Interviewer: What chemical problem does this site on a bacterial OmpA family protein pose for an antibody?

Designer: It is mostly helical surface, where small alanines lie among charged aspartate and arginine side chains. A binder has to cover the nonpolar patches while accommodating both kinds of charge. All structures and outcomes here are model predictions, with no experimental test behind them.

Interviewer: The target sequence is MAKNPAWKLSVEGHTDNIGGAASNQDLSARRAAAVRQALVGGHHVAADRLTPAGFGASRPKETNDTLEGRARNRRVELVRQPGE

The starting antibody Fv is VH: EVQLQESGPSLVKPSQTLSLTCSVTGDSVAKEDWSWIRKFPGNKLEYMGYINYDGGTYYHPSLKSRISITRDTSKNQYYLQLNSVTTEDTATYYCARNYGYYWGQGTSVTVSS VL: DIVLTQSPATLSVTPGDSVSLSCRASQSVDVDLHWYQQKSHESPRLLIKYIDIRMSGIPSRFSGSGSGTDFTLSINSVETEDFGMYFCQQSKSLPRTFGGGTKLEIK

Folding the sequences together gives this model.
């Protein structure tokens, strides 16, 4: 199987908008790192195929005006990297 | 451009209280978490504690009986109070945003009679 | 408390050498392992958070690796500006703790 194009993923962490912007960027980076570790350790995924990144609250998926929307923004996404 | 500046005495006598101020510019003390960290002679670092954006605090267990971290959001400052100091508290004291993302210049404190 | 043991205590190198600095934790810290640099007369600076995430502005010659209890900071082709102290730090368990440091010095 090709090592690069279809196998490189960004592990993208996100938060709601509660708390400081710097704290949220860090929390989202931690979530991304934790998910990456679980994929490497629990699955046959090479560590160099997964790039962790935190975006804090800068990329909401749902409204931050409701408890449910904020809960859905607290997430990790796996996004295919350009370069496949 | 976040800037942190420690201020306070450079010499404190044993059994007295060490009081330090961290003045913050370029960010709001009310909106982030803020830490105190010290470096002993011999390059040992110790994480003393922090104050959260909501005012909650955490203290290192070995310091819990004599440390207090507080803030004044109207002055954009936060503070360290360390009671009953001994010569073993001689160190460089740093304030830091979050848990060490940005550090002040540090202030050298000697505890000596 | 989680104890972080850094080795070697001192590492003497010539600019251009590639080096690895070790940090071993007394128990698993998962991903909660970070690296700081402190040059002479400067405050510590966060280089890498969560094992291998470089902070903005940190040159790509710095990289982190490891998992669980064994972690490495690698510097590919050391430059003269890199000499100083390097500390690992864990944030898995309170209290947050630092390693004893590795001094990177010119041979």
């Amino acid at each position: 199987m090709a090592k690069n194009p279809a196998w490189k993923l960004s592990v993208e962490g996100h938060t709601d908008n509660i708390g400081g912007a710097a704290s949220n960027q860090d929390l989202s980076a931690r979530r991304a790192a934790a998910v990456r570790q679980a994929l490497v350790g629990g699955h046959h995924v090479a560590a160099d195929r997964l790039t962790p990144a935190g975006f804090g609250a800068s990329r909401p998926k749902e409204t931050n005006d409701t408890l449910e929307g904020r809960a859905r923004n607290r997430r990790v996404e796996l996004v295919r990297q350009p370069g496949e | 451009e976040v800037q942190l500046q420690e201020s306070g005495p450079s010499l404190v006598k044993p059994s007295q209280t060490l009081s330090l101020t961290c003045s913050v510019t370029g960010d709001s003390v009310a909106k982030e978490d803020w830490s105190w960290i010290r470096k002993f002679p011999g390059n040992k670092l110790e994480y003393m504690g922090y104050i959260n954006y909501d005012g909650g605090t955490y203290y290192h267990p070995s310091l819990k009986s004599r440390i207090s971290i507080t803030r004044d959001t109207s002055k954009n400052q936060y503070y360290l109070q360390l009671n009953s100091v001994t010569t073993e508290d001689t160190a460089t004291y740093y304030c830091a945003r979050n848990y060490g993302y940005y550090w002040g210049q540090g202030t050298s404190v000697t505890v000596s009679s | 408390d989680i104890v972080l043991t850094q080795s070697p205590a001192t590492l003497s190198v010539t600019p251009g050498d590639s080096v690895s600095l070790s940090c071993r934790a007394s128990q698993s810290v998962d991903v909660d392992l970070h690296w700081y640099q402190q040059k002479s007369h400067e405050s510590p600076r966060l280089l890498i958070k969560y094992i291998d995430i470089r902070m903005s502005g940190i040159p790509s010659r710095f990289s982190g690796s490891g998992s669980g209890t064994d972690f490495t900071l690698s510097i590919n082709s050391v430059e003269t500006e890199d000499f100083g102290m390097y500390f690992c730090q864990q944030s898995k368990s309170l209290p947050r703790t630092f390693g004893g440091g590795t001094k990177l010095e010119i041979k």

Numbering runs sequentially along each chain. Where do they meet?

Designer: The heavy chain meets the target from Gly19 to Asp26, where a loop enters the helix. The light chain follows that helix to Gln37 and reaches Pro52 on a strand. Each trial is compared with the parent sequence, the best design so far.

Interviewer: The first trial changes heavy-chain asparagine 98 to proline, with light-chain aspartate 32 to asparagine, tyrosine 50 to glutamine and serine 91 to threonine. What happens?

Designer: Computed binding goes down sharply, and no reliable pose emerges. In the parent, heavy-chain Asn98 hydrogen bonds to target Ser23, light-chain Asp32 pairs with target Arg30, and light-chain Tyr50 lies along the helix, bonding to Asp26. All three are disturbed together, so none can be singled out.

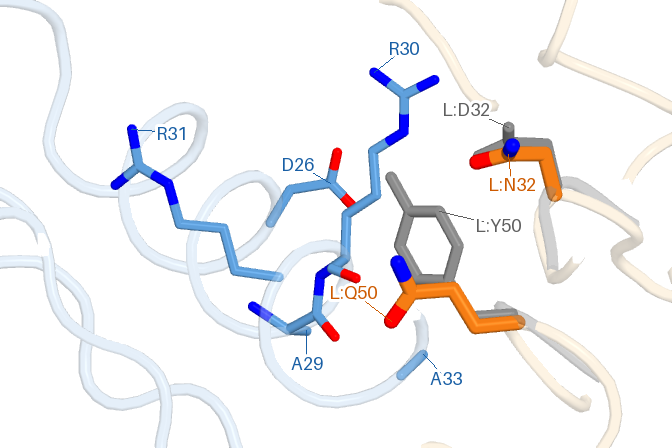
Light-chain tyrosine 50 to glutamine and aspartate 32 to asparagine, overlaid on the parent pose near target Asp26 and Arg30, with old side chains gray, new ones orange and target residues blue. These views use one predicted model apiece and draw its polar contacts as dashes; the description keeps to bonds found in a majority of the models.

Interviewer: What about light-chain valine 31 to isoleucine, in CDR-L1?

Designer: It is predicted to be harmless, with no real gain. Isoleucine keeps valine's contacts with target Ala33, Ala34 and Gln37 and adds Arg30, while light-chain Tyr50 loses touch with Ala29. The extra carbon seems only to redistribute packing, and valine stays.

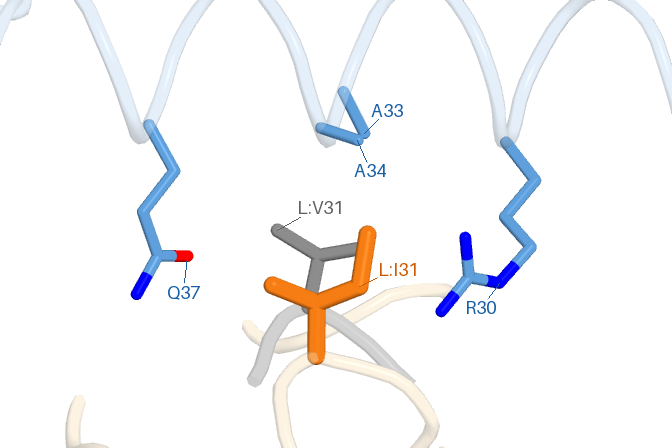
Light-chain valine 31 to isoleucine beside target Arg30, Ala33, Ala34 and Gln37.

Interviewer: Take heavy-chain tyrosine 53 to histidine, with light-chain lysine 49 to phenylalanine, aspartate 52 to glutamate and serine 91 to threonine.

Designer: This is predicted to boost binding, and it becomes the parent sequence. Light-chain framework position 49 trades bonds to target Gln25 and Asp26 for packing on Ala29. Light-chain Glu52 keeps the salt bridge to Arg36 and adds packing there and on Pro52. Heavy-chain Tyr99 now bonds to Asp26, while heavy-chain His53 gives up the Gly19 contact and light-chain Thr91 makes no lasting one. Better nonpolar coverage may explain the gain, but the credit belongs to the set.

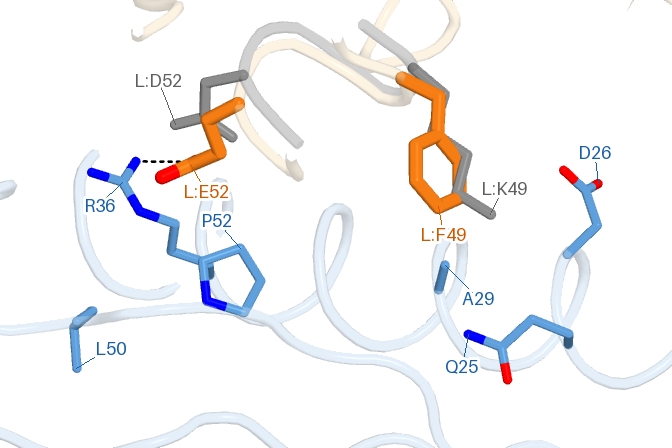
Light-chain aspartate 52 to glutamate and lysine 49 to phenylalanine near target Asp26, Ala29, Arg36 and Pro52.

Interviewer: How do light-chain tyrosine 50 to arginine and glutamate 52 to aspartate fare?

Designer: The modelled interaction gets much weaker, with no trustworthy placement. Arginine could in principle pair with target Asp26, but it replaces a ring resting on Ala29 and Arg30 and may be repelled by the latter. The shorter aspartate could also lose packing. The parent stands.

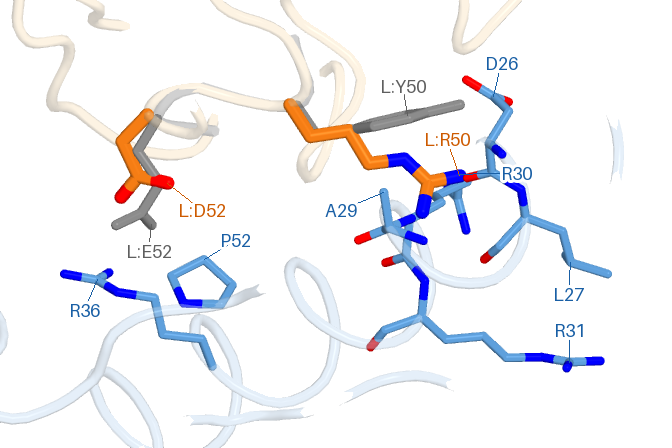
Light-chain tyrosine 50 to arginine and glutamate 52 to aspartate, overlaid on the parent pose near target Asp26, Arg30 and Arg36.

Interviewer: And light-chain tyrosine 50 to glutamate, with glutamate 52 to valine?

Designer: That is expected to hurt badly, again leaving the pose uncertain. One change puts a negative charge where tyrosine bonded to the negative target Asp26, and the other removes the salt bridge to Arg36. This trial alone cannot separate them.

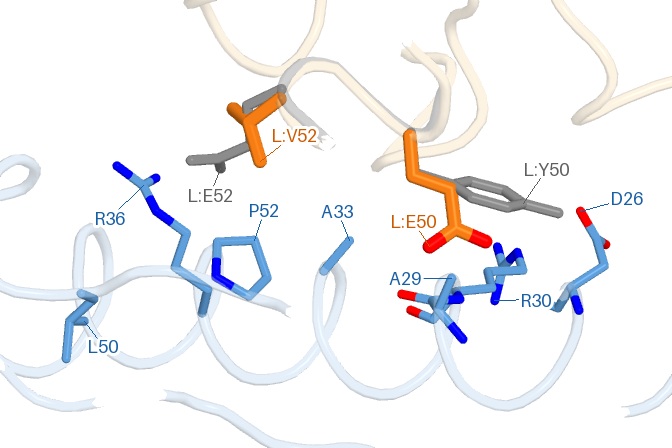
Light-chain tyrosine 50 to glutamate and glutamate 52 to valine, overlaid on the parent pose near target Asp26, Arg36 and Pro52.

Interviewer: What does light-chain glutamate 52 to valine do alone?

Designer: Computed binding goes up, giving a new parent sequence. Valine packs against target Arg36 and Pro52 without a salt bridge, and light-chain Tyr50 regains contact with Ala33. Arginine has a hydrocarbon stem, so a compact nonpolar neighbour can plausibly suit it better than an exposed ion pair does. This also points to glutamate at light-chain 50 as the cause of the previous loss.

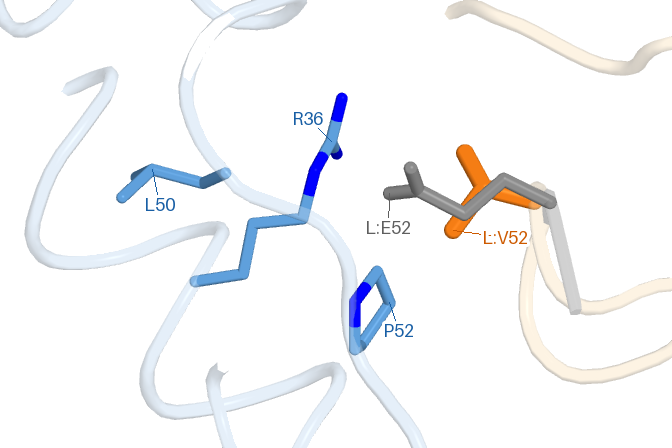
Light-chain glutamate 52 to valine beside target Arg36 and Pro52.

Interviewer: Consider heavy-chain tyrosine 99 to asparagine, with light-chain aspartate 32 to asparagine, phenylalanine 49 to asparagine and tyrosine 50 to leucine.

Designer: Together they are predicted to diminish binding greatly. Light-chain Leu50 still covers target Ala29, Arg30 and Ala33, but both tyrosine hydrogen bonds to Asp26 vanish. Light-chain Asn49 leaves the target, and light-chain Asn32 only grazes Arg30. Stripping Asp26 of partners is a plausible cause, among several.

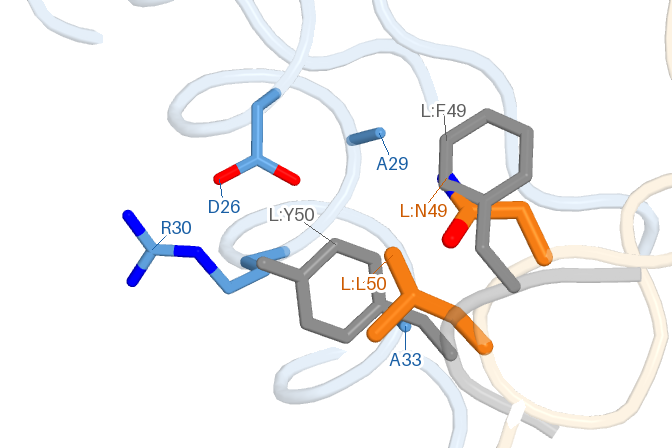
Light-chain tyrosine 50 to leucine and phenylalanine 49 to asparagine near target Asp26, Ala29, Arg30 and Ala33.

Interviewer: What of heavy-chain tyrosine 99 to leucine with light-chain tyrosine 50 to valine?

Designer: The pair is predicted to be very harmful. Heavy-chain Leu99 makes no lasting contact, and light-chain Val50 reaches only target Arg30 and Ala33. Light-chain Phe49 now touches Asp26, but cannot replace the hydroxyl bonds. Hydrocarbon alone seems a poor match for that carboxylate.

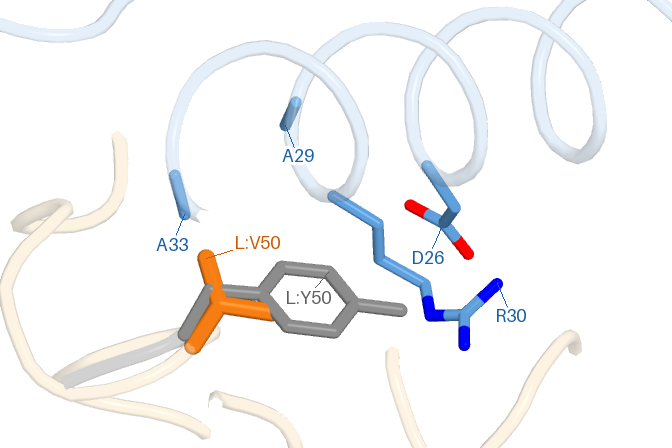
Light-chain tyrosine 50 to valine near target Asp26, Ala29, Arg30 and Ala33.

Interviewer: And light-chain tyrosine 50 to glycine by itself?

Designer: Computed binding falls steeply, and the model cannot settle on a pose. Glycine removes both the hydroxyl that bonds to target Asp26 and the ring spanning Ala29, Arg30 and Ala33, and it may loosen CDR-L2. Here the loss traces to this position alone.

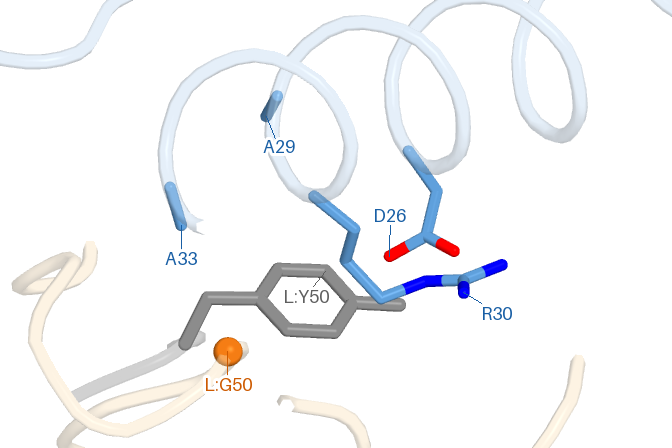
Light-chain tyrosine 50 to glycine near target Asp26, Ala29, Arg30 and Ala33.

Interviewer: Suppose heavy-chain histidine 53 goes to tyrosine and light-chain valine 52 to aspartate.

Designer: The modelled interaction gets weaker, so both are dropped. Light-chain Asp52 restores the salt bridge to target Arg36 but loses valine's packing there and on Pro52. Neither heavy-chain residue holds a contact. That fits a preference for packing at light-chain 52, though the heavy-chain change could contribute.

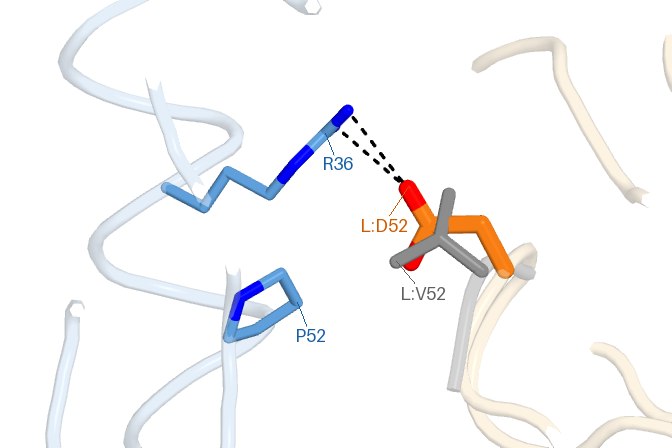
Light-chain valine 52 to aspartate beside target Arg36 and Pro52.

Interviewer: How does heavy-chain tyrosine 99 to lysine, in CDR-H3, turn out?

Designer: Predicted binding is about unchanged. A salt bridge to target Asp26 replaces tyrosine's hydrogen bond and packing, and heavy-chain Asn98 gains a bond to Ser23. Either long, donor-tipped side chain apparently serves. The parent keeps tyrosine.

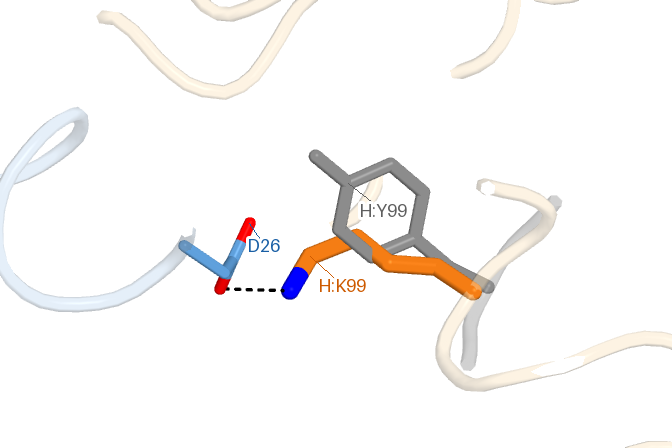
Heavy-chain tyrosine 99 to lysine beside target Asp26.

Interviewer: What about heavy-chain tyrosine 101 to asparagine with light-chain leucine 94 to aspartate?

Designer: The pair is predicted to be helpful and carries forward as the parent sequence. The contacts do not explain why. Heavy-chain Tyr101 bonded to and packed against target Asp26, whereas asparagine just brushes Ala22. Light-chain 94 has no steady contact before or after. Asp26 does retain its other tyrosine partners.

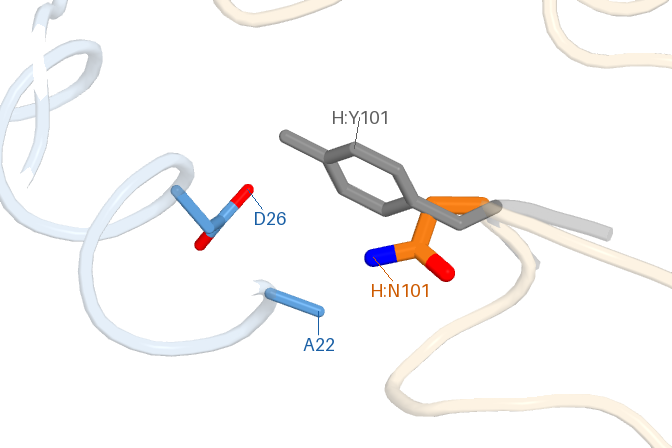
Heavy-chain tyrosine 101 to asparagine near target Ala22 and Asp26.

Interviewer: And heavy-chain tyrosine 99 to valine?

Designer: This is expected to hurt. Valine hardly reaches target Asp26 and its side chain cannot donate a hydrogen bond. Heavy-chain Lys31 also loses its backbone bond to Gly20, and light-chain Tyr50 slips off Ala33. Taken with the lysine result, this suggests that reach and a donor matter more than a ring.

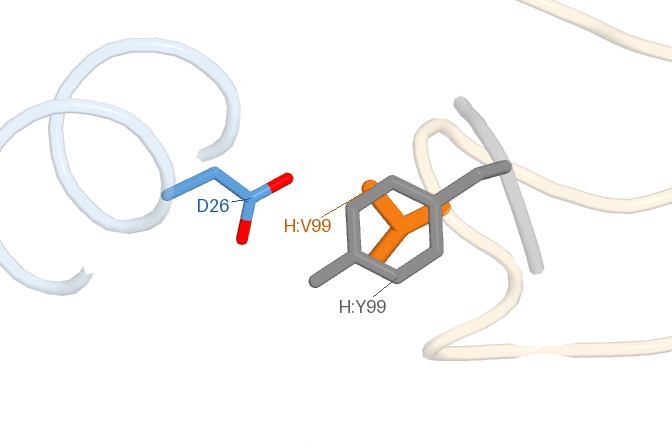
Heavy-chain tyrosine 99 to valine beside target Asp26.

Interviewer: What follows from heavy-chain glutamate 32 to tyrosine, in CDR-H1?

Designer: It is predicted to diminish binding severely. Glutamate bonds to the backbone of target Ala21, Ala22 and Ser23, and to the Ser23 side chain. A helix begins there, and its free backbone NH groups typically welcome a carboxylate. Tyrosine keeps the alanine bonds but only packs on Ser23. Heavy-chain Lys31 and Tyr99 also lose their bonds to Gly20 and Asp26, so the bulky ring probably unsettles its neighbours.

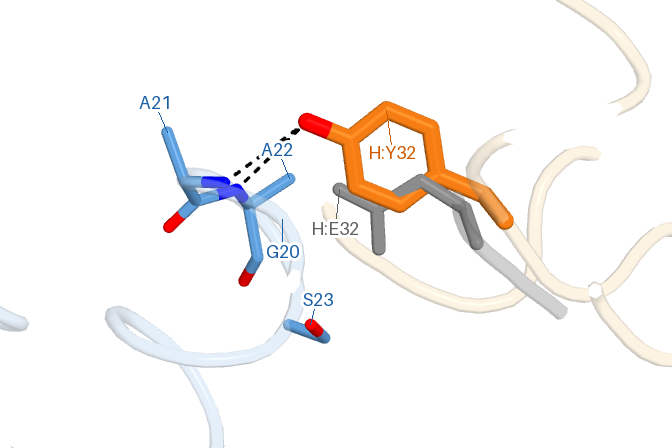
Heavy-chain glutamate 32 to tyrosine against target Gly20, Ala21, Ala22 and Ser23.

Interviewer: What does light-chain aspartate 32 to asparagine do alone?

Designer: Computed binding holds roughly level, and aspartate stays. The salt bridge to target Arg30 fades to a glancing contact, while light-chain Val31 and Val52 lose packing on Arg30 and Arg36. Perhaps water competes well for that ion pair. This change probably did not drive the earlier losses that included it.

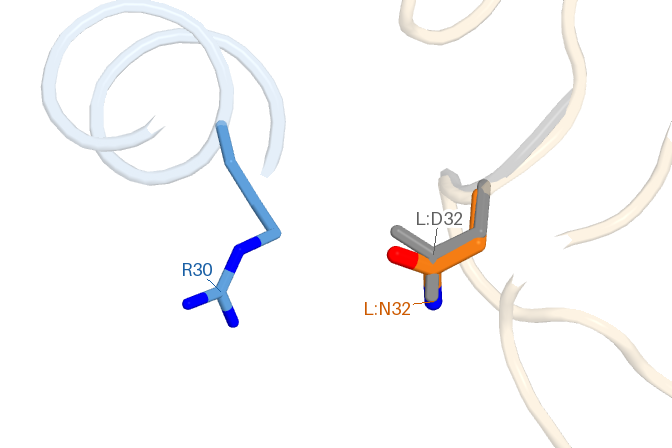
Light-chain aspartate 32 to asparagine beside target Arg30.

Interviewer: Take heavy-chain aspartate 27 to isoleucine, with light-chain valine 31 to tyrosine, tyrosine 50 to glutamine and isoleucine 53 to tryptophan.

Designer: The modelled interaction gets far weaker, without a dependable pose. Heavy-chain Asp27 only skimmed target Ala22, but light-chain Val31 and Ile53 fitted against Ala33 and against Ala29 and Pro52, respectively. Large rings might crowd those spots, though losing light-chain Tyr50 could be enough.

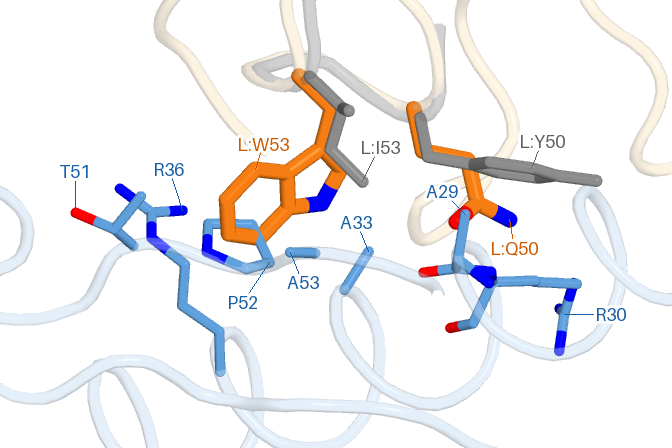
Light-chain isoleucine 53 to tryptophan and tyrosine 50 to glutamine, overlaid on the parent pose near target Ala29, Ala33 and Pro52.

Interviewer: And heavy-chain glutamate 32 to glycine and tyrosine 99 to arginine, with light-chain tyrosine 50 to isoleucine and valine 52 to isoleucine?

Designer: These are expected to hurt greatly, and no convincing pose appears. The carboxylate at the start of the target helix goes, along with both tyrosines on Asp26. Heavy-chain Arg99 and light-chain Ile52 cannot be judged amid such losses.

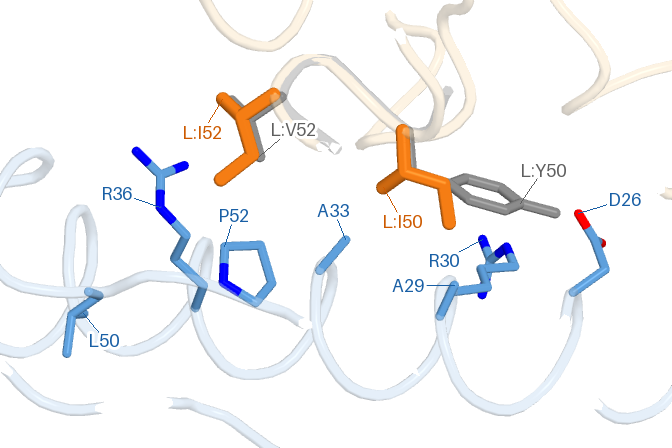
Light-chain tyrosine 50 to isoleucine and valine 52 to isoleucine, overlaid on the parent pose near target Asp26, Arg36 and Pro52.

Interviewer: Which design comes out best overall?

Designer: The one carrying heavy-chain His53 and Asn101 with light-chain Phe49, Val52, Thr91 and Asp94. Its predicted binding is far stronger than at the start, with a confidently modelled interface.

Its sequence is VH: EVQLQESGPSLVKPSQTLSLTCSVTGDSVAKEDWSWIRKFPGNKLEYMGYINHDGGTYYHPSLKSRISITRDTSKNQYYLQLNSVTTEDTATYYCARNYGNYWGQGTSVTVSS VL: DIVLTQSPATLSVTPGDSVSLSCRASQSVDVDLHWYQQKSHESPRLLIFYIVIRMSGIPSRFSGSGSGTDFTLSINSVETEDFGMYFCQQTKSDPRTFGGGTKLEIK

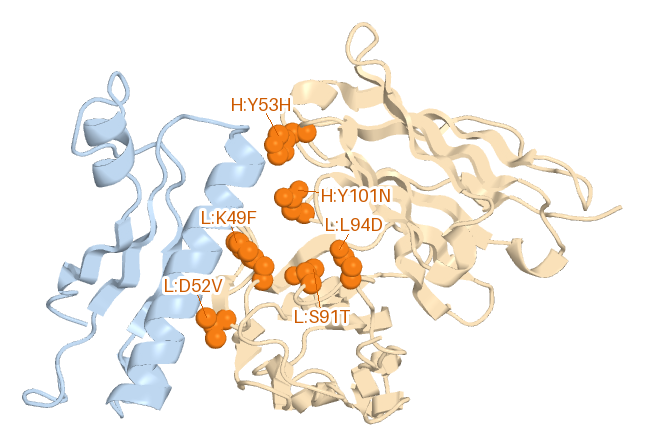
The whole final complex, with the target pale blue, the binder pale orange and side chains that differ from the start as orange spheres.

Interviewer: What does this target want from a binder?

Designer: The predictions favor a carboxylate at heavy-chain 32 to cap the helix at target Ala21 to Ser23, and tyrosine at light-chain 50 to cover the helix while bonding to Asp26. Heavy-chain 99 should offer Asp26 another long donor, tyrosine or lysine. Compact nonpolar side chains suit light-chain 31, against Ala33, and light-chain 52, against Arg36 and Pro52, while light-chain Phe49 and Ile53 cover Ala29 in the best design.

They argue against replacing light-chain Tyr50, putting a ring at heavy-chain 32, or leaving a short hydrocarbon at heavy-chain 99. Salt bridges to the target's arginines look optional: the one to Arg30 can go at little predicted cost, and the one to Arg36 is better traded for packing.